Designing a small helical binder for a YCII-related domain

How do you get a small protein to hold on to a surface that is mostly polar? Our target is a YCII-related domain-containing protein, possibly just one domain of it, and the site mixes arginines, strand backbone and a few greasy side chains. Water already serves the polar groups well, so a binder has to replace what it displaces while finding some nonpolar surface to cover.

Here is the target: MAEMQQWLYRIQPVRPEMLTDGPTPEEASITEQHFEYLQELMGKGIVIMAGRTQNTGYSSFGIIVFKAENEDAARAIMHNDPAIRQRQFRAELFPYRIALLEPGNV

And here is our starting binder, a helical miniprotein of 74 residues: GLLSIETLIAMRKSMPLKSFLKVINAQIDLAEERYQNLKDDPNASKEEVKKAKEYYDKANSILFDVKEELYKSQ

The predicted pose of the binder on its target:
């Protein structure tokens, strides 16, 4: 039985113009906090990967794939993200399963 | 206050999608605040916390669906 579960949260900016027109200085600062948060969690073995689509339209999104003991722990990780807590990104949480992963293909 | 999910679904159908974005974003802000307050409240029941989580998740799901619909209309 696995000790940790796998989870994903999907993010989109609250203000879509952040992508088309560029971030405000405050948005850029919050984005940096968001990236640092994910780097810290990756260093702790919690975040497995983070990425985003490269388009700027309404269909753009980012994903964070990570480990947590249970749903409550996963939800805390999502809500503690500085970009979500400061209402720059909206997020939806999913239980997840990594079906295939090959680090050598990066 | 928080509008019911049924009300949000009805509003989505009855107003321009860009106008609805303002409504749903305000509701998600309120839903986040409610969840955060309840999860730390020793008097909150497990059922209240569960309902707040479910509302938050459903409201965000509605928002993502609306953005997908707006993308398809371009």

All the structures and binding effects we discuss come from a predictive model, with no laboratory test behind them. Mutations are always in the binder, and each mutant is built on the running best and compared with it. Initially that is the starting design, which the model cannot place on the target with confidence.

We begin with Y71A, in the binder's third helix, and it is a poorer predicted binder. It trades a large aromatic ring for a methyl group, but neither version docks convincingly, so we have no contacts to explain the result. We keep the starting design.

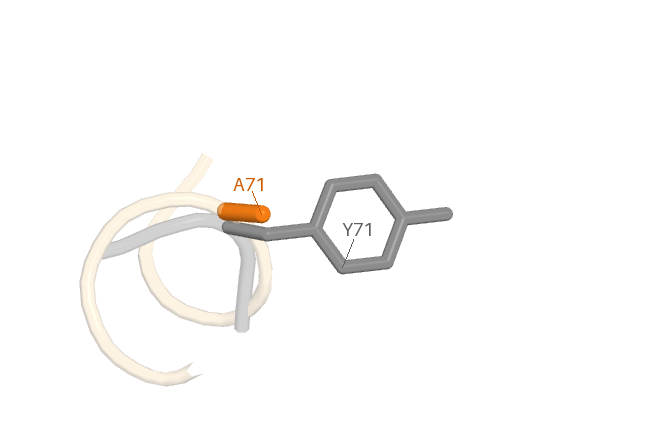
Y71A with the old binder laid onto the new pose, old side chain gray and new one orange; target residues, blue in these close-ups, are too distant to appear. Dashes in these pictures mark polar contacts in a single prediction; some don't hold up in repeat predictions, and the text doesn't count them.

I28V, in the second helix, is predicted to bind worse. Valine is a carbon shorter than isoleucine and somewhat less comfortable in a helix, though with the placement still uncertain we cannot say whether either matters.

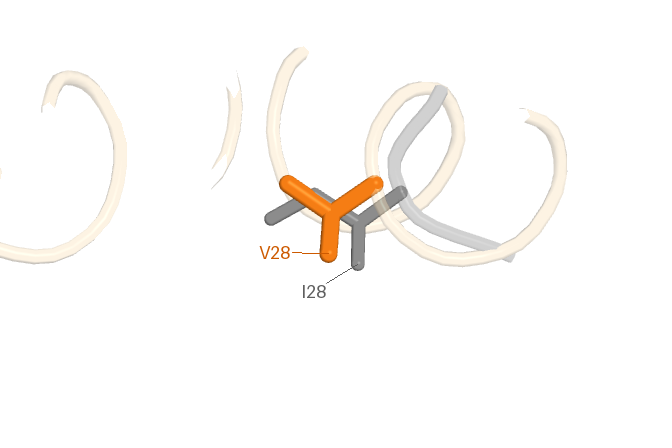
I28V with the old binder laid onto the new pose and no target residue near enough to draw.

A turn earlier in that helix, N25D also gives a poorer predicted binder. Aspartate brings a negative charge and gives up the amide's ability to donate hydrogen bonds. Again, no dependable interface tells us why it loses.

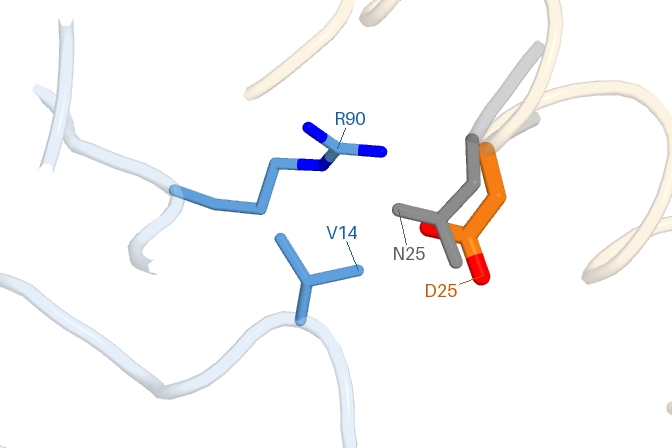
N25D, shown with target V14 and R90.

Now take a pair, I28V/K67M, which is predicted to bind worse than the start. Replacing a charged lysine in the third helix with methionine does not rescue the valine mutant, and the binding mode remains unresolved.

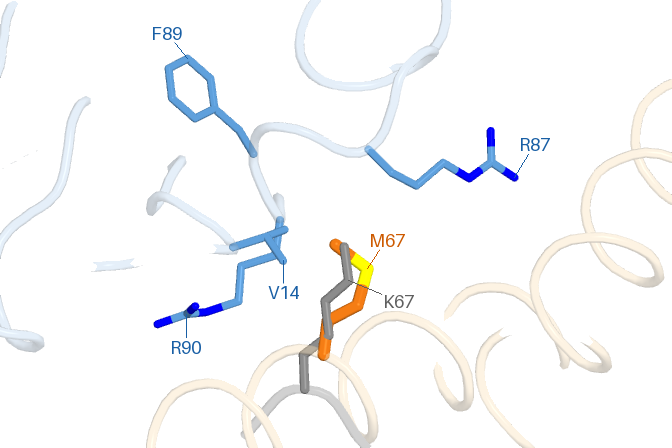
K67M with the old binder laid onto the new pose, shown with target V14, R87, F89 and R90.

With S61W, also in the third helix, we get a poorer predicted binder. Tryptophan offers a broad nonpolar face, but the model finds no reliable place for this mutant either. The starting design remains the running best.

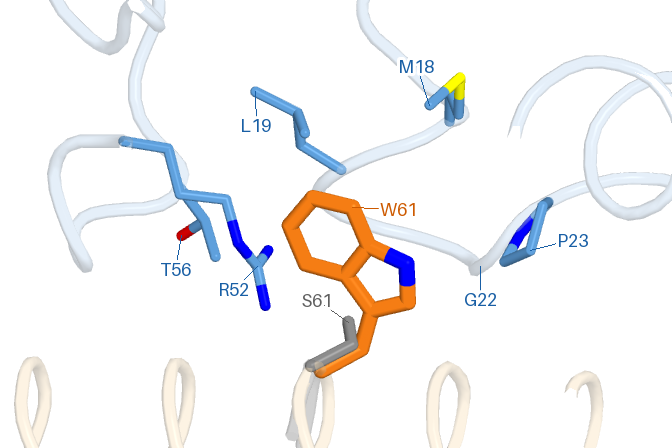
S61W with the old binder laid onto the new pose, shown with target M18, L19, G22, P23, R52 and T56.

The mutant L63F/Q74D is a better predicted binder, and now we have a pose we can read. The binder's F63, in the third helix, rests against target V14 and R90, while D74, at the end of the tail, lies against target Y58. A flat aromatic ring is a plausible partner for both a valine and the long side chain of an arginine. We cannot divide the credit from this pair alone, and both mutations enter the running best.

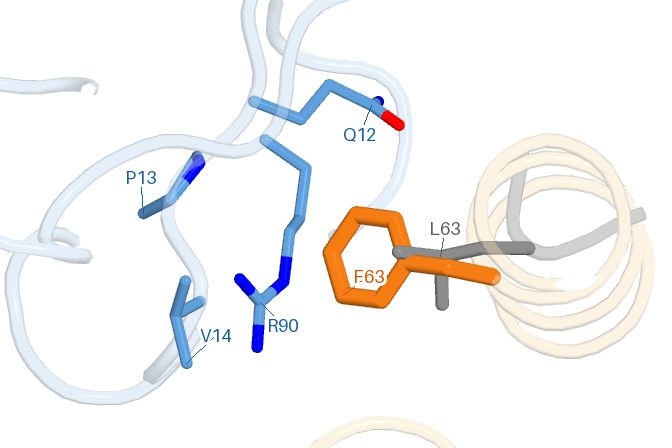
L63F, shown with target Q12, P13, V14 and R90.

On this background, K67M is predicted to bind better. The lysine lies against target Q12, P16 and Y58 and hydrogen bonds to the backbone of target P13. Methionine keeps the same packing partners and loses the hydrogen bond. My inference is that a flexible, uncharged chain suits the proline and tyrosine rings, and avoids the cost of pulling a charge partly out of water. We carry M67 forward.

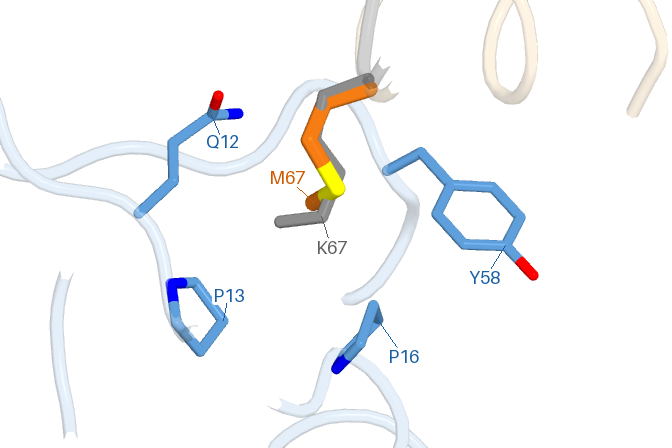
K67M, shown with target Q12, P13, P16 and Y58.

We return to Y71A, and this time it is a far better predicted binder. Tyrosine and alanine both sit against the target loop at Y58 and S59, while elsewhere the binder's Y56 loses its contact with target H79. The contacts alone do not explain so large a gain, but shedding the ring may let the helix settle more comfortably against that loop. Notice that the same mutation loses on the starting design, where there is no settled interface to refine. A71 joins the running best.

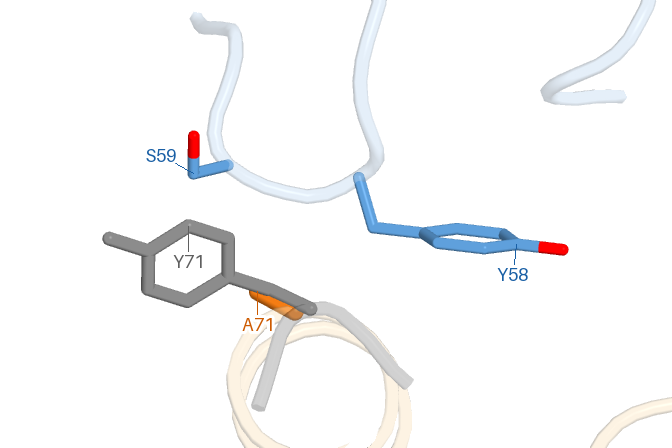
Y71A, shown with target Y58 and S59.

S14K/D40E, in the first and second helices, is predicted to bind about as well as the running best. Neither position touches the target consistently, before or after, so the new lysine and the longer acid have no steady partner there. We adopt neither.

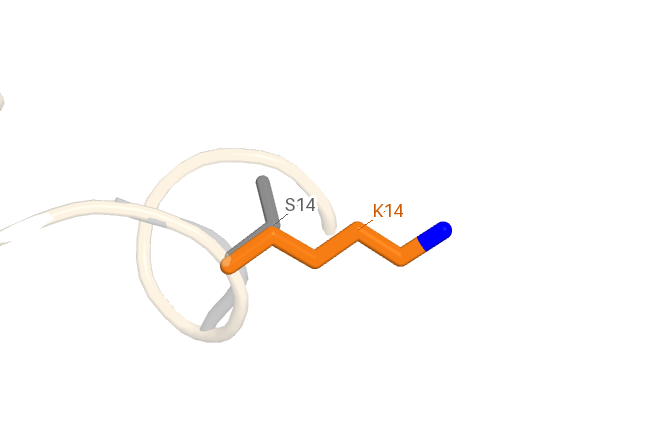
S14K, with no target residue near enough to draw.

For I9E, predicted binding is essentially unchanged. This first-helix position stays off the interface whether it is greasy or charged. The binder's Y56 regains its contact with target H79 without evident benefit, which suggests that contact matters little. We keep I9.

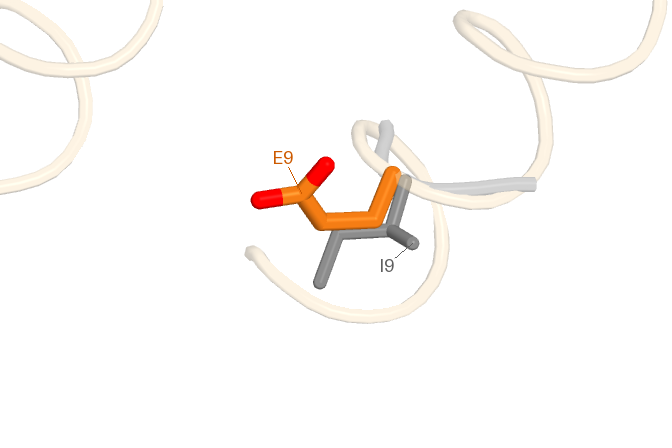
I9E, with no target residue near enough to draw.

At the tail, D74Y makes a poorer predicted binder. You might expect one tyrosine to stack on another, but the new ring finds no steady contact, and the aspartate's contact with target Y58 is gone. A compact polar residue seems to fit this chain end better, so D74 stays.

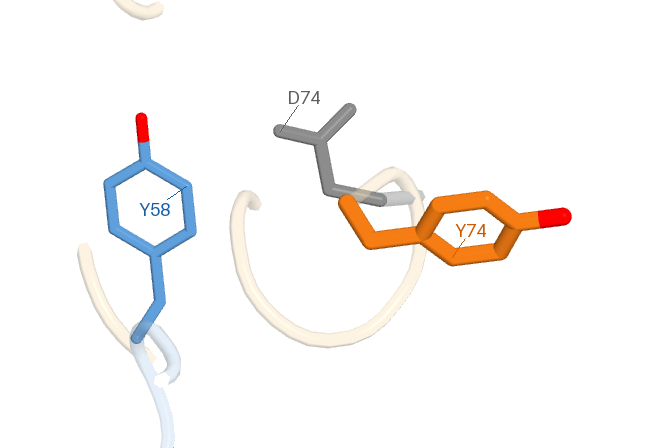
D74Y, shown with target Y58.

Q36E is neither a better nor a poorer predicted binder. Neither the amide nor the acid at this second-helix position engages the target steadily. Adding negative charge apparently achieves little without a partner in reach, and the running best stands.

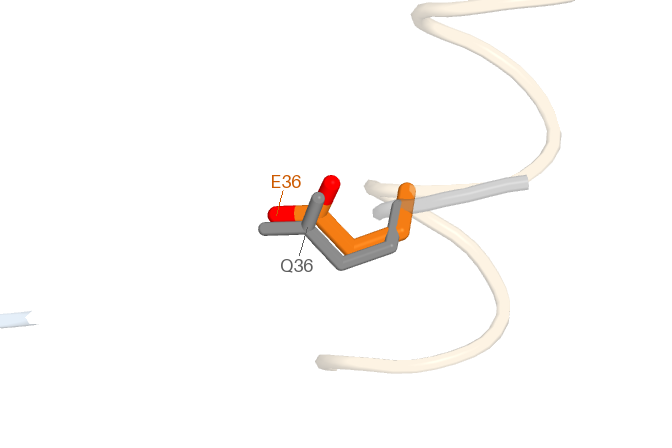
Q36E, with no target residue near enough to draw.

Next comes N60K/A71L, both in the third helix, and it is predicted to bind far worse. In the running best, the binder's N60 hydrogen bonds to the strand backbone at target A91, and A71 sits against target Y58 and S59. In the mutant, the model can no longer place the binder reliably. Lysine could spoil the hydrogen bond and bring positive charge near the target's arginines, or branched leucine could crowd the loop. We cannot separate those explanations, and we discard both mutations.

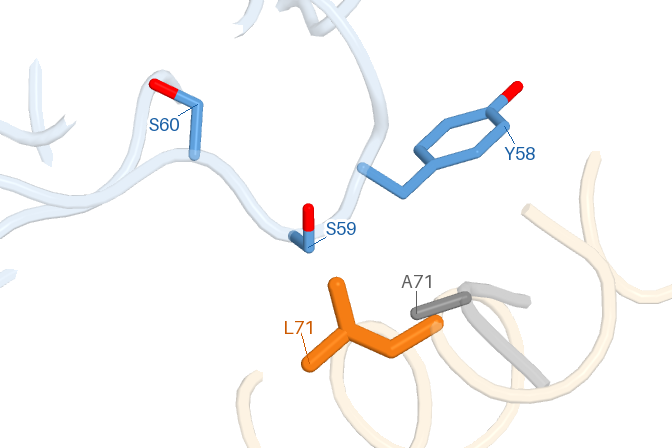
A71L, shown with target Y58, S59 and S60.

The reversion F63L is a poorer predicted binder. Leucine still reaches target R90 but loses target V14. The binder's second helix changes its contacts too: L21 leaves target P16, and N25 loses its packing and hydrogen bond with target V14. New contacts, from the binder's E32 to target H79 and the binder's Y35 to target R75, do not make up the difference. This mutant isolates position 63 and shows that phenylalanine contributes here, perhaps by holding the binder toward target V14. We retain it.

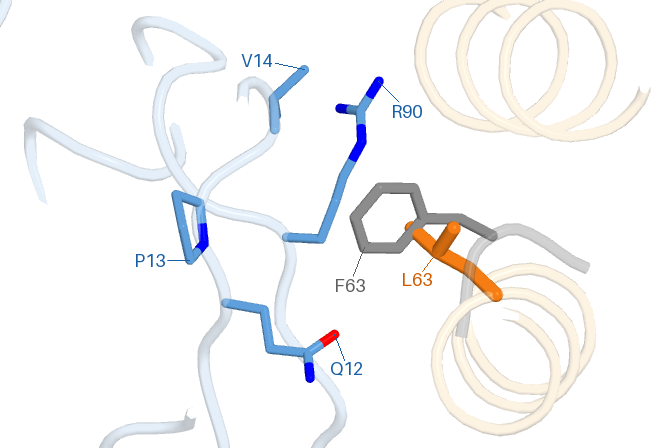
F63L, shown with target Q12, P13, V14 and R90.

E32K/N60D is predicted to bind far worse. The binder's E32, in the second helix, forms a salt bridge with target R87, whereas lysine only grazes target I84. Aspartate at binder position 60 loses the hydrogen bond to the backbone of target A91 and just brushes that residue and target R90. The binder's F64 also comes away from target Q12, and new hydrogen bonds from the binder's D74 to target S59 do not compensate.

Either mutation could be responsible, since one reverses a charge beside an arginine and the other removes a side-chain hydrogen bond donor. Both mutants that replace N60 fare badly, which is suggestive, but each carries a second mutation. The running best is unchanged.

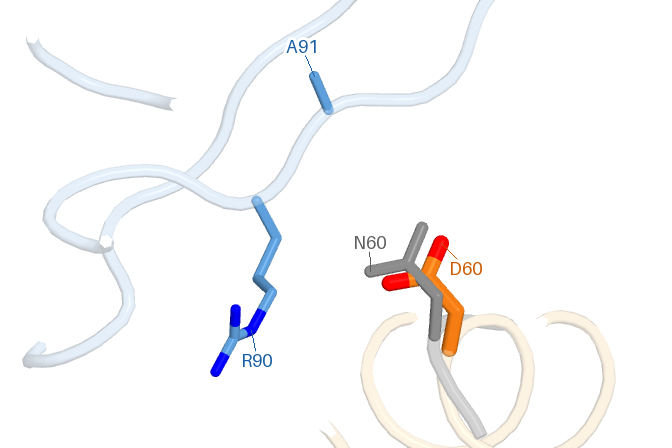
N60D, shown with target R90 and A91.

With F63N/A71Q, the model predicts binding about level with the running best. Asparagine makes only a glancing contact with target R90, and as with leucine at this position, the binder's L21 and N25 lose their hold on target P16 and V14. Glutamine, however, hydrogen bonds to the backbone of target Y58 and S59 and packs against the serine. The binder's E32 also picks up target H79, and its K53 forms a salt bridge with target D72.

These gains may offset the missing ring, though neither mutation is tested alone. Position 71 can evidently hold something larger than alanine, at least a flexible polar chain in this setting. We stay with F63 and A71.

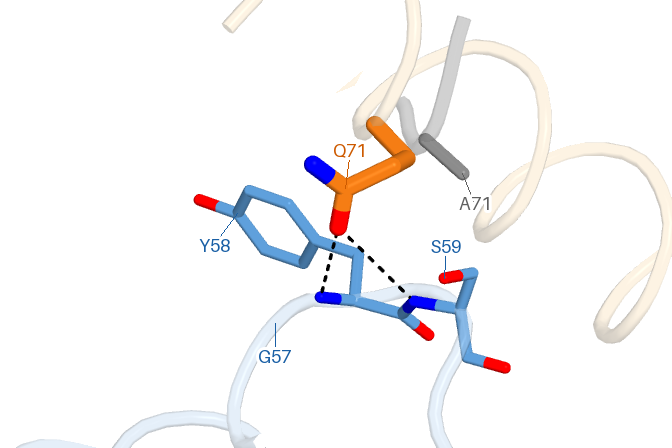
A71Q, shown with target G57, Y58 and S59.

D29E, in the second helix, is a poorer predicted binder. The aspartate forms salt bridges with both R87 and R90 of the target, packs against R87 and makes a backbone hydrogen bond with it. Glutamate keeps the packing and salt bridge with R87 but loses the rest, despite a new bridge from the binder's E33 to the same arginine. The charge is identical, so the likely issue is geometry: the shorter chain puts its carboxylate where both arginines can share it. We keep D29.

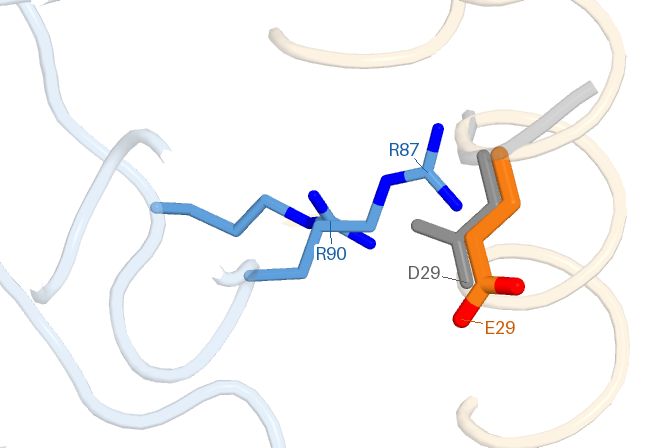
D29E, shown with target R87 and R90.

That leaves L63F/K67M/Y71A/Q74D as the best design overall. It has a confidently modelled interface and is predicted to bind far better than the start.

Its sequence is: GLLSIETLIAMRKSMPLKSFLKVINAQIDLAEERYQNLKDDPNASKEEVKKAKEYYDKANSIFFDVMEELAKSD

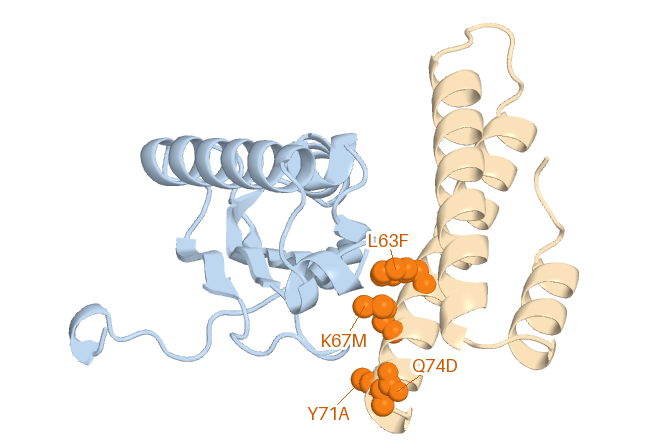
The whole final complex, with the target pale blue, the binder pale orange and the side chains that differ from the start as orange spheres.

So what does this target want? The predictions favor a largely nonpolar stripe along the binder's third helix. That means an aromatic ring at 63 against target V14 and R90, uncharged methionine at 67 against target Q12, P16 and Y58, and a small residue at 71 against target Y58 and S59, with glutamine a possible alternative there. At the tail, aspartate is favored over tyrosine. The binder's F64 lies across target Q12 and R90 to E92, and its L70 meets target Y58, although neither is tested by mutation.

Beside that stripe, the predictions favor well-placed polar groups. The clearest is the binder's short acid at 29, shared between target R87 and R90. Less certainly, they favor glutamate at 32 for target R87 and asparagine at 60 for the backbone of target A91. The binder's K18, L21, N25 and I28 extend the modelled interface over target Y58, P16, V14 and R90, but their individual worth is unsettled.

On this interface, the predictions argue against leucine at 63, lysine at 67, tyrosine at 71 or 74, and a longer acid at 29. They also warn against a charge at 60 combined with either lysine at 32 or leucine at 71, and they offer little reward for adding charges where the binder does not meet the target.